The target was a phosphoglycolate phosphatase from Spirochaetota. Its site was a mostly helical surface, with a hydrophobic patch bordered by lysines and glutamates.

Target sequence: MKNGFYFDIDGTLLSTKGAGGRSFKKAVLSLFQRIPDWSSIAMAGQLDPGIFRQILLKLNETYTDSLWENFQTLYLDFLAEESQKTASEWIVFEGVREVLENLRNNQIPIFLLTGNIQKGAFIKLETLSLAHYFDWENSVFGDDGKEKREELAVILKLKNKDSLHPVIIGDTPDDIKVGKLSGGISIAVSTGLHTHEALQKHAPDYLIKTLEDFPFTVF

Starting sequence of the 88-residue minibinder: MSDRERERERERERRMEERREEFLTFVGLMFKVFGSKLKDDLRKALERGGSFEELERIAEKLLEEFEKLLLDEVRSFRERMEAIEREG

Modelled complex:
């Protein structure tokens, strides 16, 4: 059985050094002219539409498709602006380019599995010249789901026409959960907000500090 | 049965219960995701002026994919449970 490698973006491949969060907050302020208590909003490991729904709940706003579409437009405009102004501060984590290049050179399928909406994922990855590594049609994005990251495990299986064995690489307990639900392998990296110990509690198949330690010989 | 054997049996039963709960959770997720996906696909087709024949094709295709995925998941669950039983 061939493996397919599904990567999270934030905390796994790259950091926008707060640009993503700032863009999200600017869009909320622009759309509503008020803000929630940001400490009450969970962002790490979440889907963009799930974060948006948390915000609506805290602001006592009712979800509509029109509101979600308006938010996305504002968010993407702010994110594009942030990328142009702050890209020099953004980083690609150690080992990322080497792993992606190795997988590509061996003709191994590379996908995204991310809470980002697709257009936001493109802005982040294109800014750091990473977008070209991934099969975008068969990747899984936040706008494929509605609220919870585990919904993406179902979308992954639907899109997995070649019955590849999924290998899920991410920096959050939610990524580990997707790996389990998909029946695949989980590789947790401690380059995001969660500590090594916090990730270990969720029993990933592999736990590494950075992608420099990617277990090529296992696959 | 020794104390060690009793402990291993209790652990096996715990693992089996965990697999059952994971399976049931995933099945519930499948219905939620498929419902949302069908709704979204039909909405997009209606917004672009799609024919009733297109709506029918969308529904038929998604139902075929859902059936296959659901049956594969049930078979996979059976295999995982049988493997745990054999380890005892």
């Amino acid at each position: 059985m061939k493996n397919g490698f599904y990567f999270d973006i934030d905390g796994t491949l790259l950091s926008t050094k707060g640009a993503g969060g700032r863009s999200f907050k600017k869009a909320v302020l622009s759309l509503f002219q008020r803000i929630p208590d940001w400490s009450s909003i969970a962002m790490a490991g979440q889907l963009d539409p799930g974060i948006f729904r948390q915000i609506l709940l805290k602001l006592n706003e009712t979800y509509t498709d029109s509101l979600w579409e308006n938010f996305q437009t504002l968010y993407l405009d702010f994110l594009a602006e942030e990328s142009q102004k702050t890209a020099s501060e953004w980083i690609v984590f150690e080992g990322v380019r080497e792993v992606l290049e190795n997988l590509r050179n061996n003709q191994i399928p590379i996908f995204l599995l991310t809470g980002n909406i697709q257009k936001g994922a493109f802005i982040k990855l294109e800014t750091l010249s990473l977008a070209h590594y991934f099969d975008w049609e068969n990747s899984v994005f936040g706008d494929d789901g509605k609220e919870k990251r585990e919904e993406l495990a179902v979308i992954l299986k639907l899109k997995n026409k070649d019955s590849l064995h999924p290998v899920i690489i991410g920096d959050t307990p939610d990524d580990i959960k997707v790996g389990k639900l998909s029946g695949g392998i989980s590789i947790a990296v401690s380059t995001g907000l969660h500590t090594h110990e916090a990730l270990q509690k969720h029993a990933p198949d592999y736990l590494i500090k950075t992608l420099e330690d990617f277990p090529f010989t296992v696959f | 049965m020794s104390d060690r054997e009793r402990e291993r049996e209790r652990e096996r039963e715990r693992r089996m219960e965990e697999r059952r709960e994971e399976f049931l959770t995933f099945v519930g997720l499948m219905f939620k995701v498929f419902g949302s996906k069908l709704k979204d696909d039909l909405r997009k087709a209606l917004e672009r002026g799609g024919s009733f024949e297109e709506l029918e094709r969308i529904a038929e295709k998604l139902l075929e994919e859902f059936e296959k995925l659901l049956l594969d998941e049930v078979r996979s669950f059976r295999e995982r449970m049988e493997a745990i039983e054999r380890e005892g």

Every structure and outcome described here was predicted by a model, and none was measured.

The binder's first helix laid Phe26, Leu29, Met30 and Val33 around target Val154, while its Lys32 and Asp40 formed salt bridges with target Glu151 and Lys146. The second helix reached target Lys157, Leu158 and Lys161. Each mutant was made from, and compared with, the best design so far, called the template.

The first mutant, p.Phe52Pro, replaced a second-helix residue that had no steady target contact. This variant was predicted to keep about the same affinity. Proline made no steady contact either, so the position probably mattered little to the interface. The template kept Phe52.

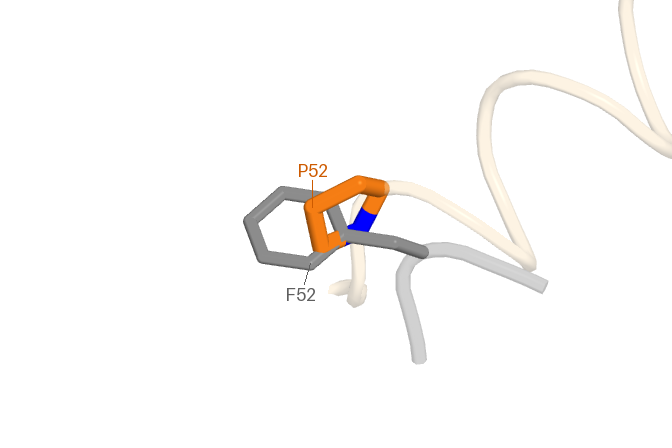
The p.Phe52Pro site, with the old side chain gray and the new one orange; target residues, blue in close-ups, were too distant to draw. Each close-up shows one of several predicted models, with close polar atoms joined by dashes; the text counts only contacts that most of the models share.

In the first helix, p.Phe26Val removed a ring that lay against target Ala153, Val154, Lys157 and Leu181. The substitution improved predicted binding and entered the template. Valine reached only target Lys157 and Leu181, but binder Glu22 and Thr25 now also met that leucine, while binder Glu65 lost its salt bridge to target Lys161. The smaller side chain may have let its neighbors settle closer.

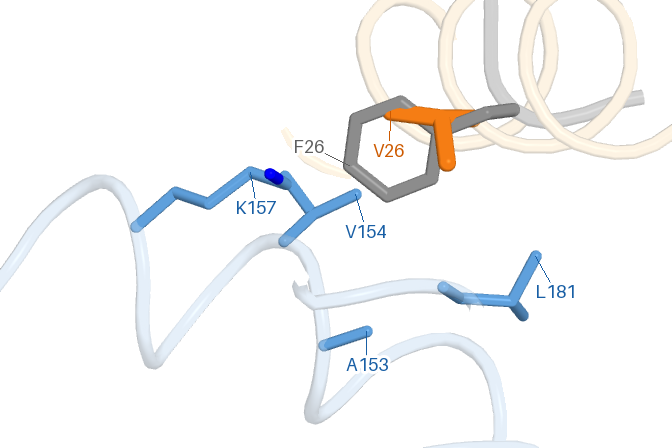
The p.Phe26Val substitution beside target Ala153, Val154, Lys157 and Leu181.

The next mutant combined p.Lys32Ile, at the salt bridge to target Glu151, with p.Leu69Ile, which altered a second-helix residue resting on target Lys157 and Leu158. It was modelled as affinity-lowering and set aside. Binder Ile69 kept the leucine's partners, whereas Ile32 had no lasting contact. The lost salt bridge was the likelier cause, though neither substitution was tried alone.

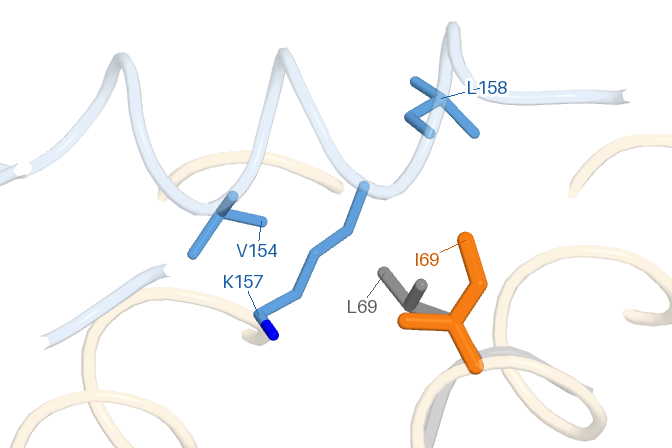
The p.Leu69Ile substitution beside target Val154, Lys157 and Leu158.

Together, p.Glu22Asn, p.Leu29Asn and p.Asp40Pro changed first-helix residues that touched, respectively, target Leu181, the Glu150 and Glu151 pair, and Lys146. Given these, the binder was expected to bind far worse, and none was kept. Binder Asn22 still met target Leu181, Asn29 retained only target Glu151, and Pro40 lost the salt bridge. New contacts from binder Glu18 to target Lys180 and binder Phe66 to target Leu158 did not compensate. Reduced hydrophobic cover, the missing charge pair and a proline in the helix could each have contributed.

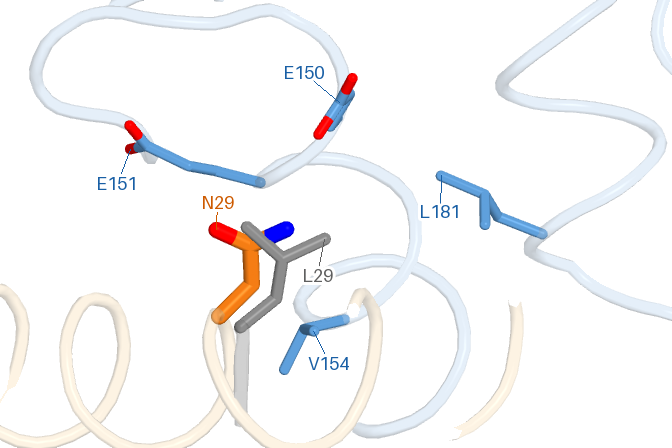
The p.Leu29Asn substitution among target Glu150, Glu151, Val154 and Leu181.

On its own, p.Leu29Phe enlarged the residue lying against target Glu150 and Glu151. The variant roughly kept its predicted affinity, and Leu29 stayed. The ring held both partners and added target Lys148, while binder Lys32 leaned onto target Glu151. The position apparently accepted a larger hydrophobic side chain without profiting from it.

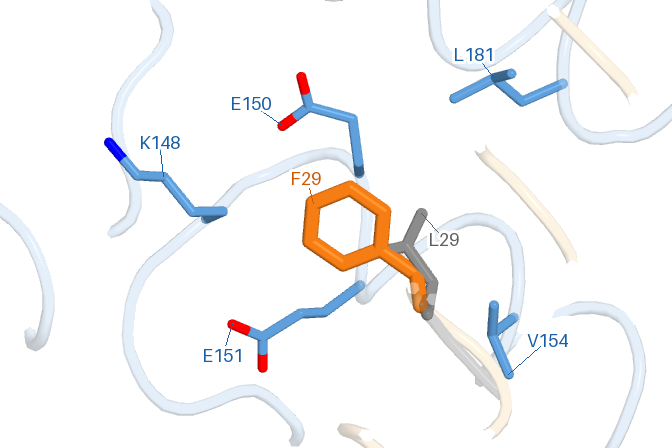
The p.Leu29Phe substitution among target Lys148, Glu150, Glu151, Val154 and Leu181.

Further along the first helix, p.Ser36Asp and p.Lys37Met replaced a serine touching target Lys146 and a lysine with no steady partner. The pair improved computed binding, and both were carried forward. Binder Met37 reached target Leu158, and Asp36 stayed against target Lys146, although near the like charge of target Glu151. Binder Lys32 also settled against that glutamate. Added hydrophobic contact, an acid beside a lysine, or both could explain the gain.

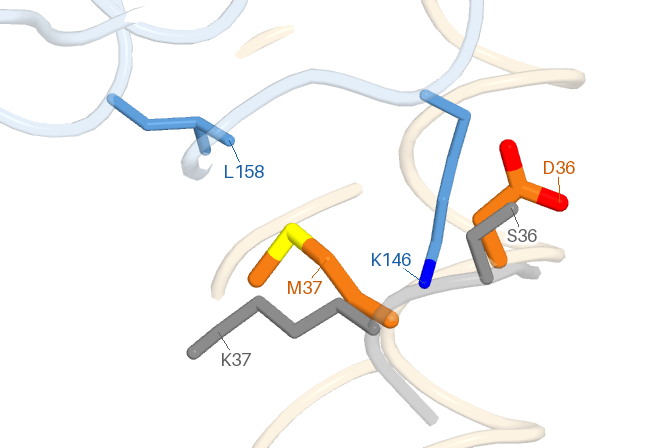
The p.Ser36Asp and p.Lys37Met substitutions with target Lys146 and Leu158.

The p.Val33Ala mutant shortened a first-helix side chain seated on target Glu151 and Val154. It was predicted to lower affinity sharply, so Val33 remained. Alanine only grazed target Val154, and binder Lys32 no longer lay closely against target Glu151. Valine's branched side chain probably filled a central space that a methyl group could not.

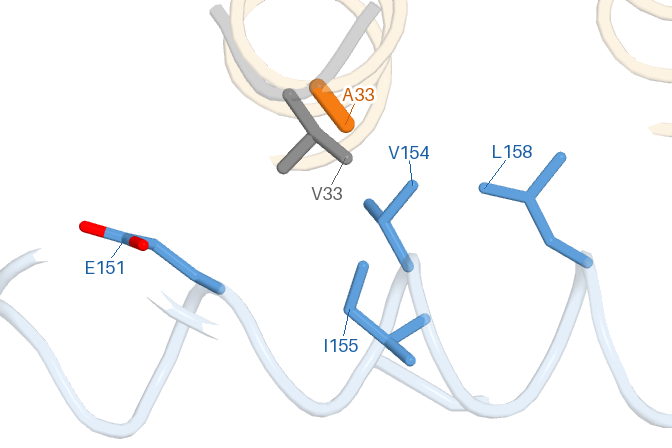
The p.Val33Ala substitution facing target Glu151, Val154, Ile155 and Leu158.

In the second helix, p.Glu73Gln neutralized the salt-bridge partner of target Lys157. With it, the binder was expected to bind about as well, and the template was unchanged. Glutamine lay along the same lysine and hydrogen-bonded to it, and binder Phe34 gained contact with target Leu158. The hydrogen bond plausibly stood in for the charge pair.

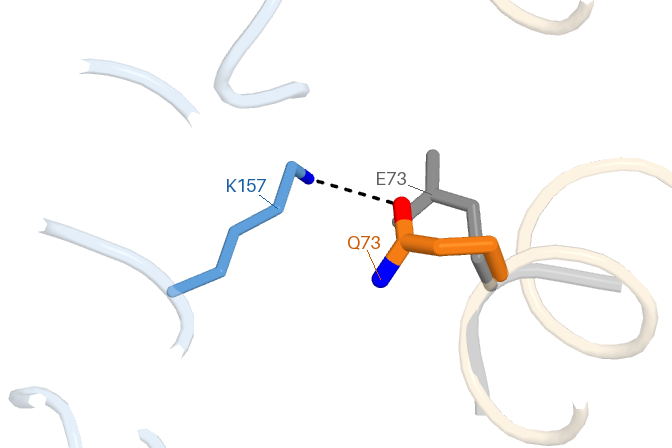
The p.Glu73Gln substitution beside target Lys157.

Another mutant paired p.Glu22Trp, where the glutamate only brushed target Lys180 and Leu181, with p.Glu73Leu, at the bridge to target Lys157. This variant lost predicted affinity and was dropped. Binder Trp22 rested on target Leu181 and hydrogen-bonded to the backbone of target Lys180, but Leu73 had no steady partner. Binder Leu69 and Asp72 approached target Asp162, the latter bringing like charges together. Losing the polar link at position 73 may have outweighed anything the tryptophan offered.

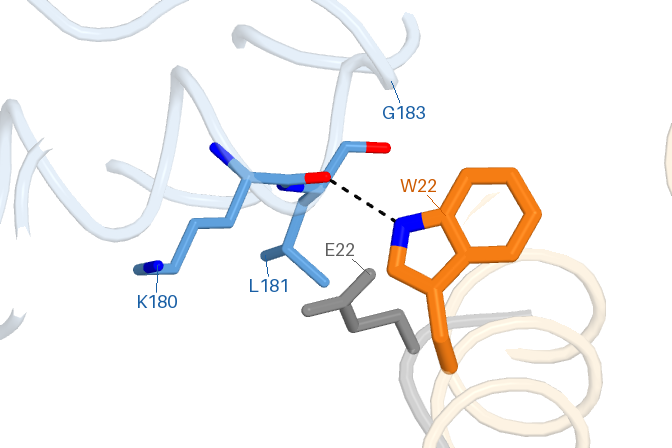
The p.Glu22Trp substitution near target Lys180, Leu181 and Gly183.

The p.Glu65Pro substitution changed a second-helix residue that skimmed target Leu158. It had little effect on modelled binding and was not retained. Proline skimmed the same leucine, which binder Phe34 now also touched. This peripheral position seemed to contribute little.

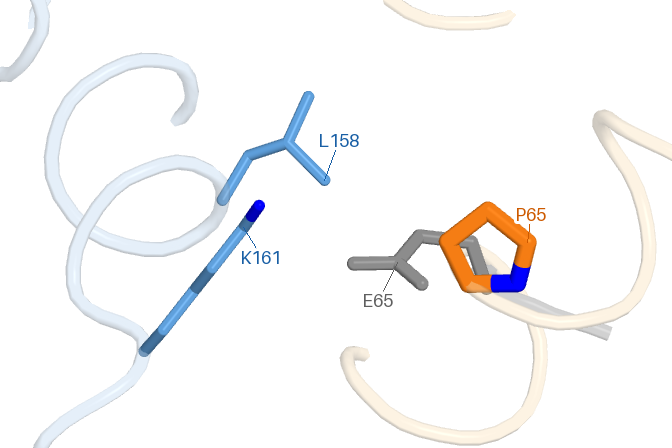
The p.Glu65Pro substitution near target Leu158 and Lys161.

Next, p.Glu22Gln and p.Leu29Arg replaced the glutamate at the edge of target Lys180 and Leu181 and the leucine on target Glu150 and Glu151. The variant was modelled as strongly affinity-lowering and was discarded. Binder Gln22 touched target Leu181, and Glu18 bridged to target Lys180. Binder Arg29 kept only target Glu150 and formed no salt bridge despite the nearby acids. Along with the asparagine and phenylalanine results, this suggested a hydrophobic preference at position 29, although both polar replacements came with other substitutions.

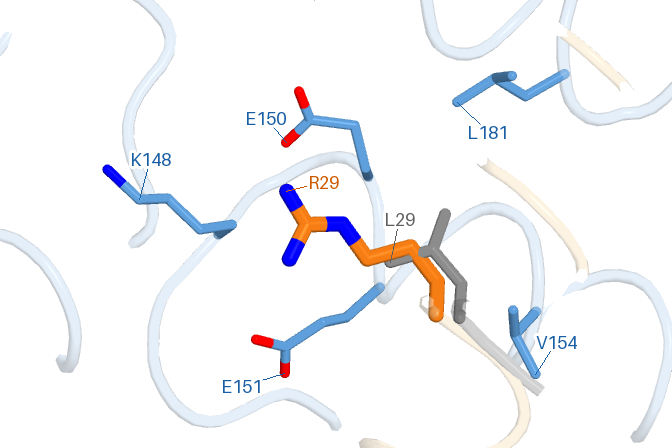
The p.Leu29Arg substitution among target Lys148, Glu150, Glu151, Val154 and Leu181.

The combination of p.Met30Pro, p.Asp36Glu and p.Asp40Glu altered the methionine on target Val154 and the aspartates at target Lys146. So changed, the binder was expected to bind far worse, and the template stood. The model could not place it reliably on the target, leaving no contacts to interpret. Proline may have distorted the middle of the binding helix, but the longer acids could not be excluded as causes.

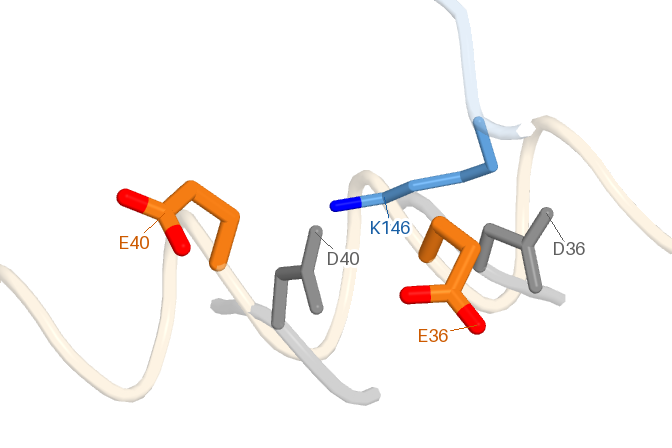
The p.Asp36Glu and p.Asp40Glu substitutions with target Lys146.

The substitutions p.Glu22Tyr, p.Thr25Glu and p.Val26Phe surrounded target Leu181, which the threonine and valine contacted and the glutamate only brushed. This variant gained predicted affinity and became the template. Binder Tyr22 lay on target Lys180 and Leu181, and Glu25 kept the leucine contact while bridging to target Lys177, despite nearby target Glu150. The restored Phe26 regained its original partners. Binder Arg19 also hydrogen-bonded to the backbone of target Lys180, while binder Leu29 reached target Leu181 and binder Phe34 reached target Val154. Since valine had earlier outperformed phenylalanine, either the new neighbors suited the ring better or their gains outweighed its cost.

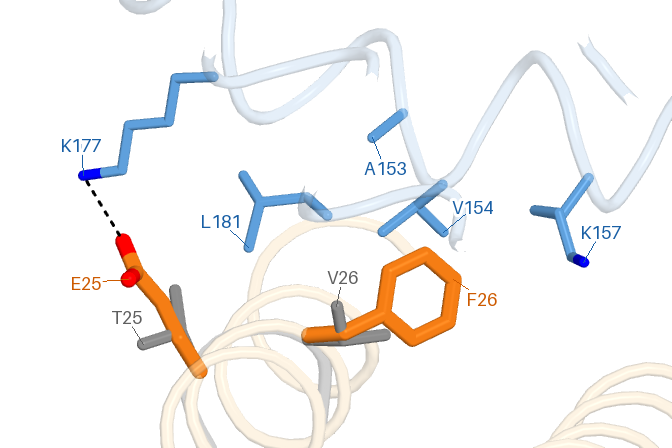
The p.Val26Phe and p.Thr25Glu substitutions with target Ala153, Val154, Lys157, Lys177 and Leu181.

Earlier in the first helix, p.Arg19Gln replaced the arginine bonded to the backbone of target Lys180. It left predicted binding about the same, and Arg19 stayed. Glutamine made no steady contact, suggesting that this outlying hydrogen bond was worth little.

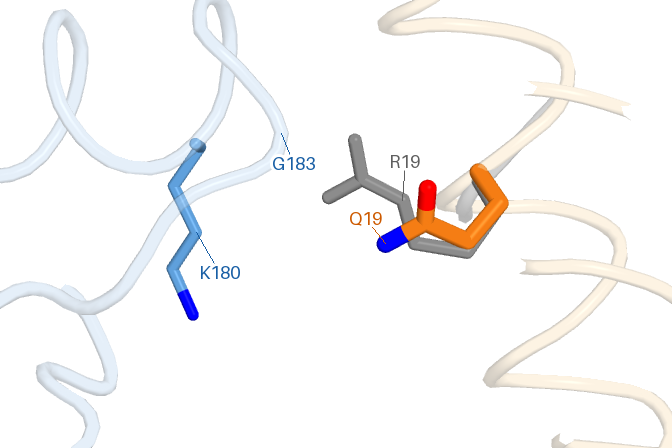
The p.Arg19Gln substitution near target Lys180 and Gly183.

The p.Lys32Tyr mutant exchanged the lysine that lay against target Glu151 and paired with its charge. It was computed to be affinity-lowering and was not kept. Tyrosine preserved the contact but not the salt bridge. The links from binder Val33 to target Ile155 and binder Arg19 to target Lys180 also disappeared. As with isoleucine, the missing positive charge was a likely cause.

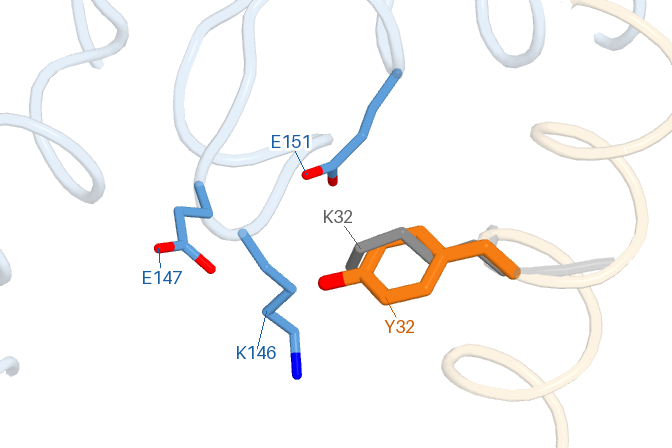
The p.Lys32Tyr substitution near target Lys146, Glu147 and Glu151.

In the same helix, p.Glu25Arg reversed the charge paired with target Lys177, and p.Phe34Ser removed a ring from target Val154 and Leu158. Given both, the binder was expected to bind worse, and neither was adopted. Binder Arg25 still touched target Leu181 but sat near the positive target Lys177, while Ser34 had no lasting contact. Repulsion and lost hydrophobic cover were both plausible causes.

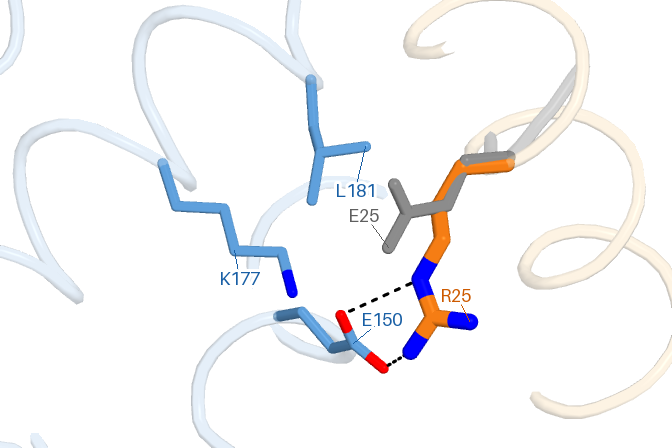
The p.Glu25Arg substitution near target Glu150, Lys177 and Leu181.

The p.Glu73Arg mutant reversed the second-helix charge that bridged to target Lys157. The variant lost predicted affinity, so Glu73 remained. Arginine hydrogen-bonded to the backbone of target Leu181 instead, and binder Arg19 lost its bond to target Lys180. Read with the glutamine and leucine mutants, this suggested that position 73 served best as a polar partner for target Lys157.

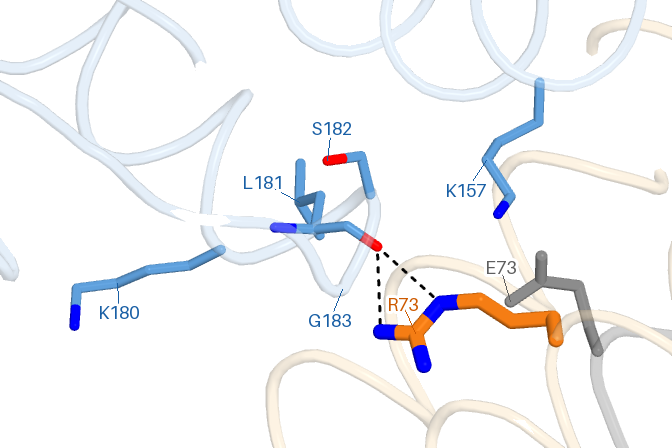
The p.Glu73Arg substitution near target Lys157, Lys180, Leu181, Ser182 and Gly183.

The best design overall carried p.Glu22Tyr, p.Thr25Glu, p.Ser36Asp and p.Lys37Met, with position 26 back at phenylalanine. It was predicted to bind far better than the start, through a confidently modelled interface.

Final sequence: MSDRERERERERERRMEERREYFLEFVGLMFKVFGDMLKDDLRKALERGGSFEELERIAEKLLEEFEKLLLDEVRSFRERMEAIEREG

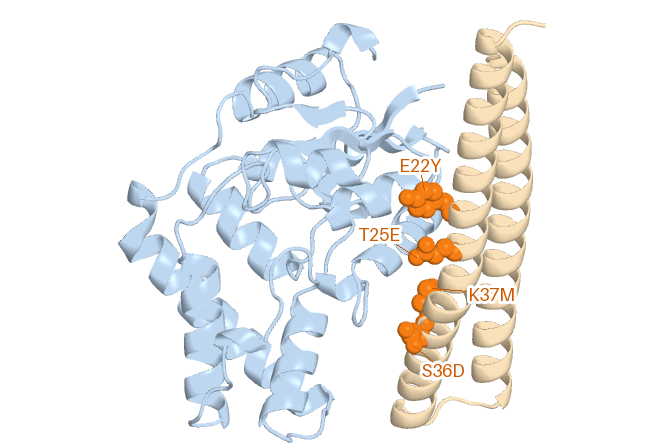
The final complex, with the target pale blue, the binder pale orange and side chains that differ from the start as orange spheres.

The predictions favored a helix with a hydrophobic face over target Val154, Leu158 and Leu181. The clearest need was for more bulk than alanine at binder Val33, while position 29 accepted leucine or phenylalanine. Binder Tyr22, Met30, Phe34 and Met37 extended this face, though their separate contributions were never isolated, and both valine and phenylalanine at position 26 appeared in improved designs.

Around the rim, the predictions favored complementary partners: binder Lys32 for target Glu151, and glutamate or glutamine at position 73 for target Lys157. Less directly, they supported acids at position 25 for target Lys177 and at positions 36 and 40 for target Lys146. They disfavored shrinking Val33, removing the charge at 32 and reversing it at 73. On the evidence of combined substitutions, they also argued against polar residues at 29 or 34, arginine at 25, and proline in the binding stretch of the first helix, although proline was tolerated at 52 and 65 in the second.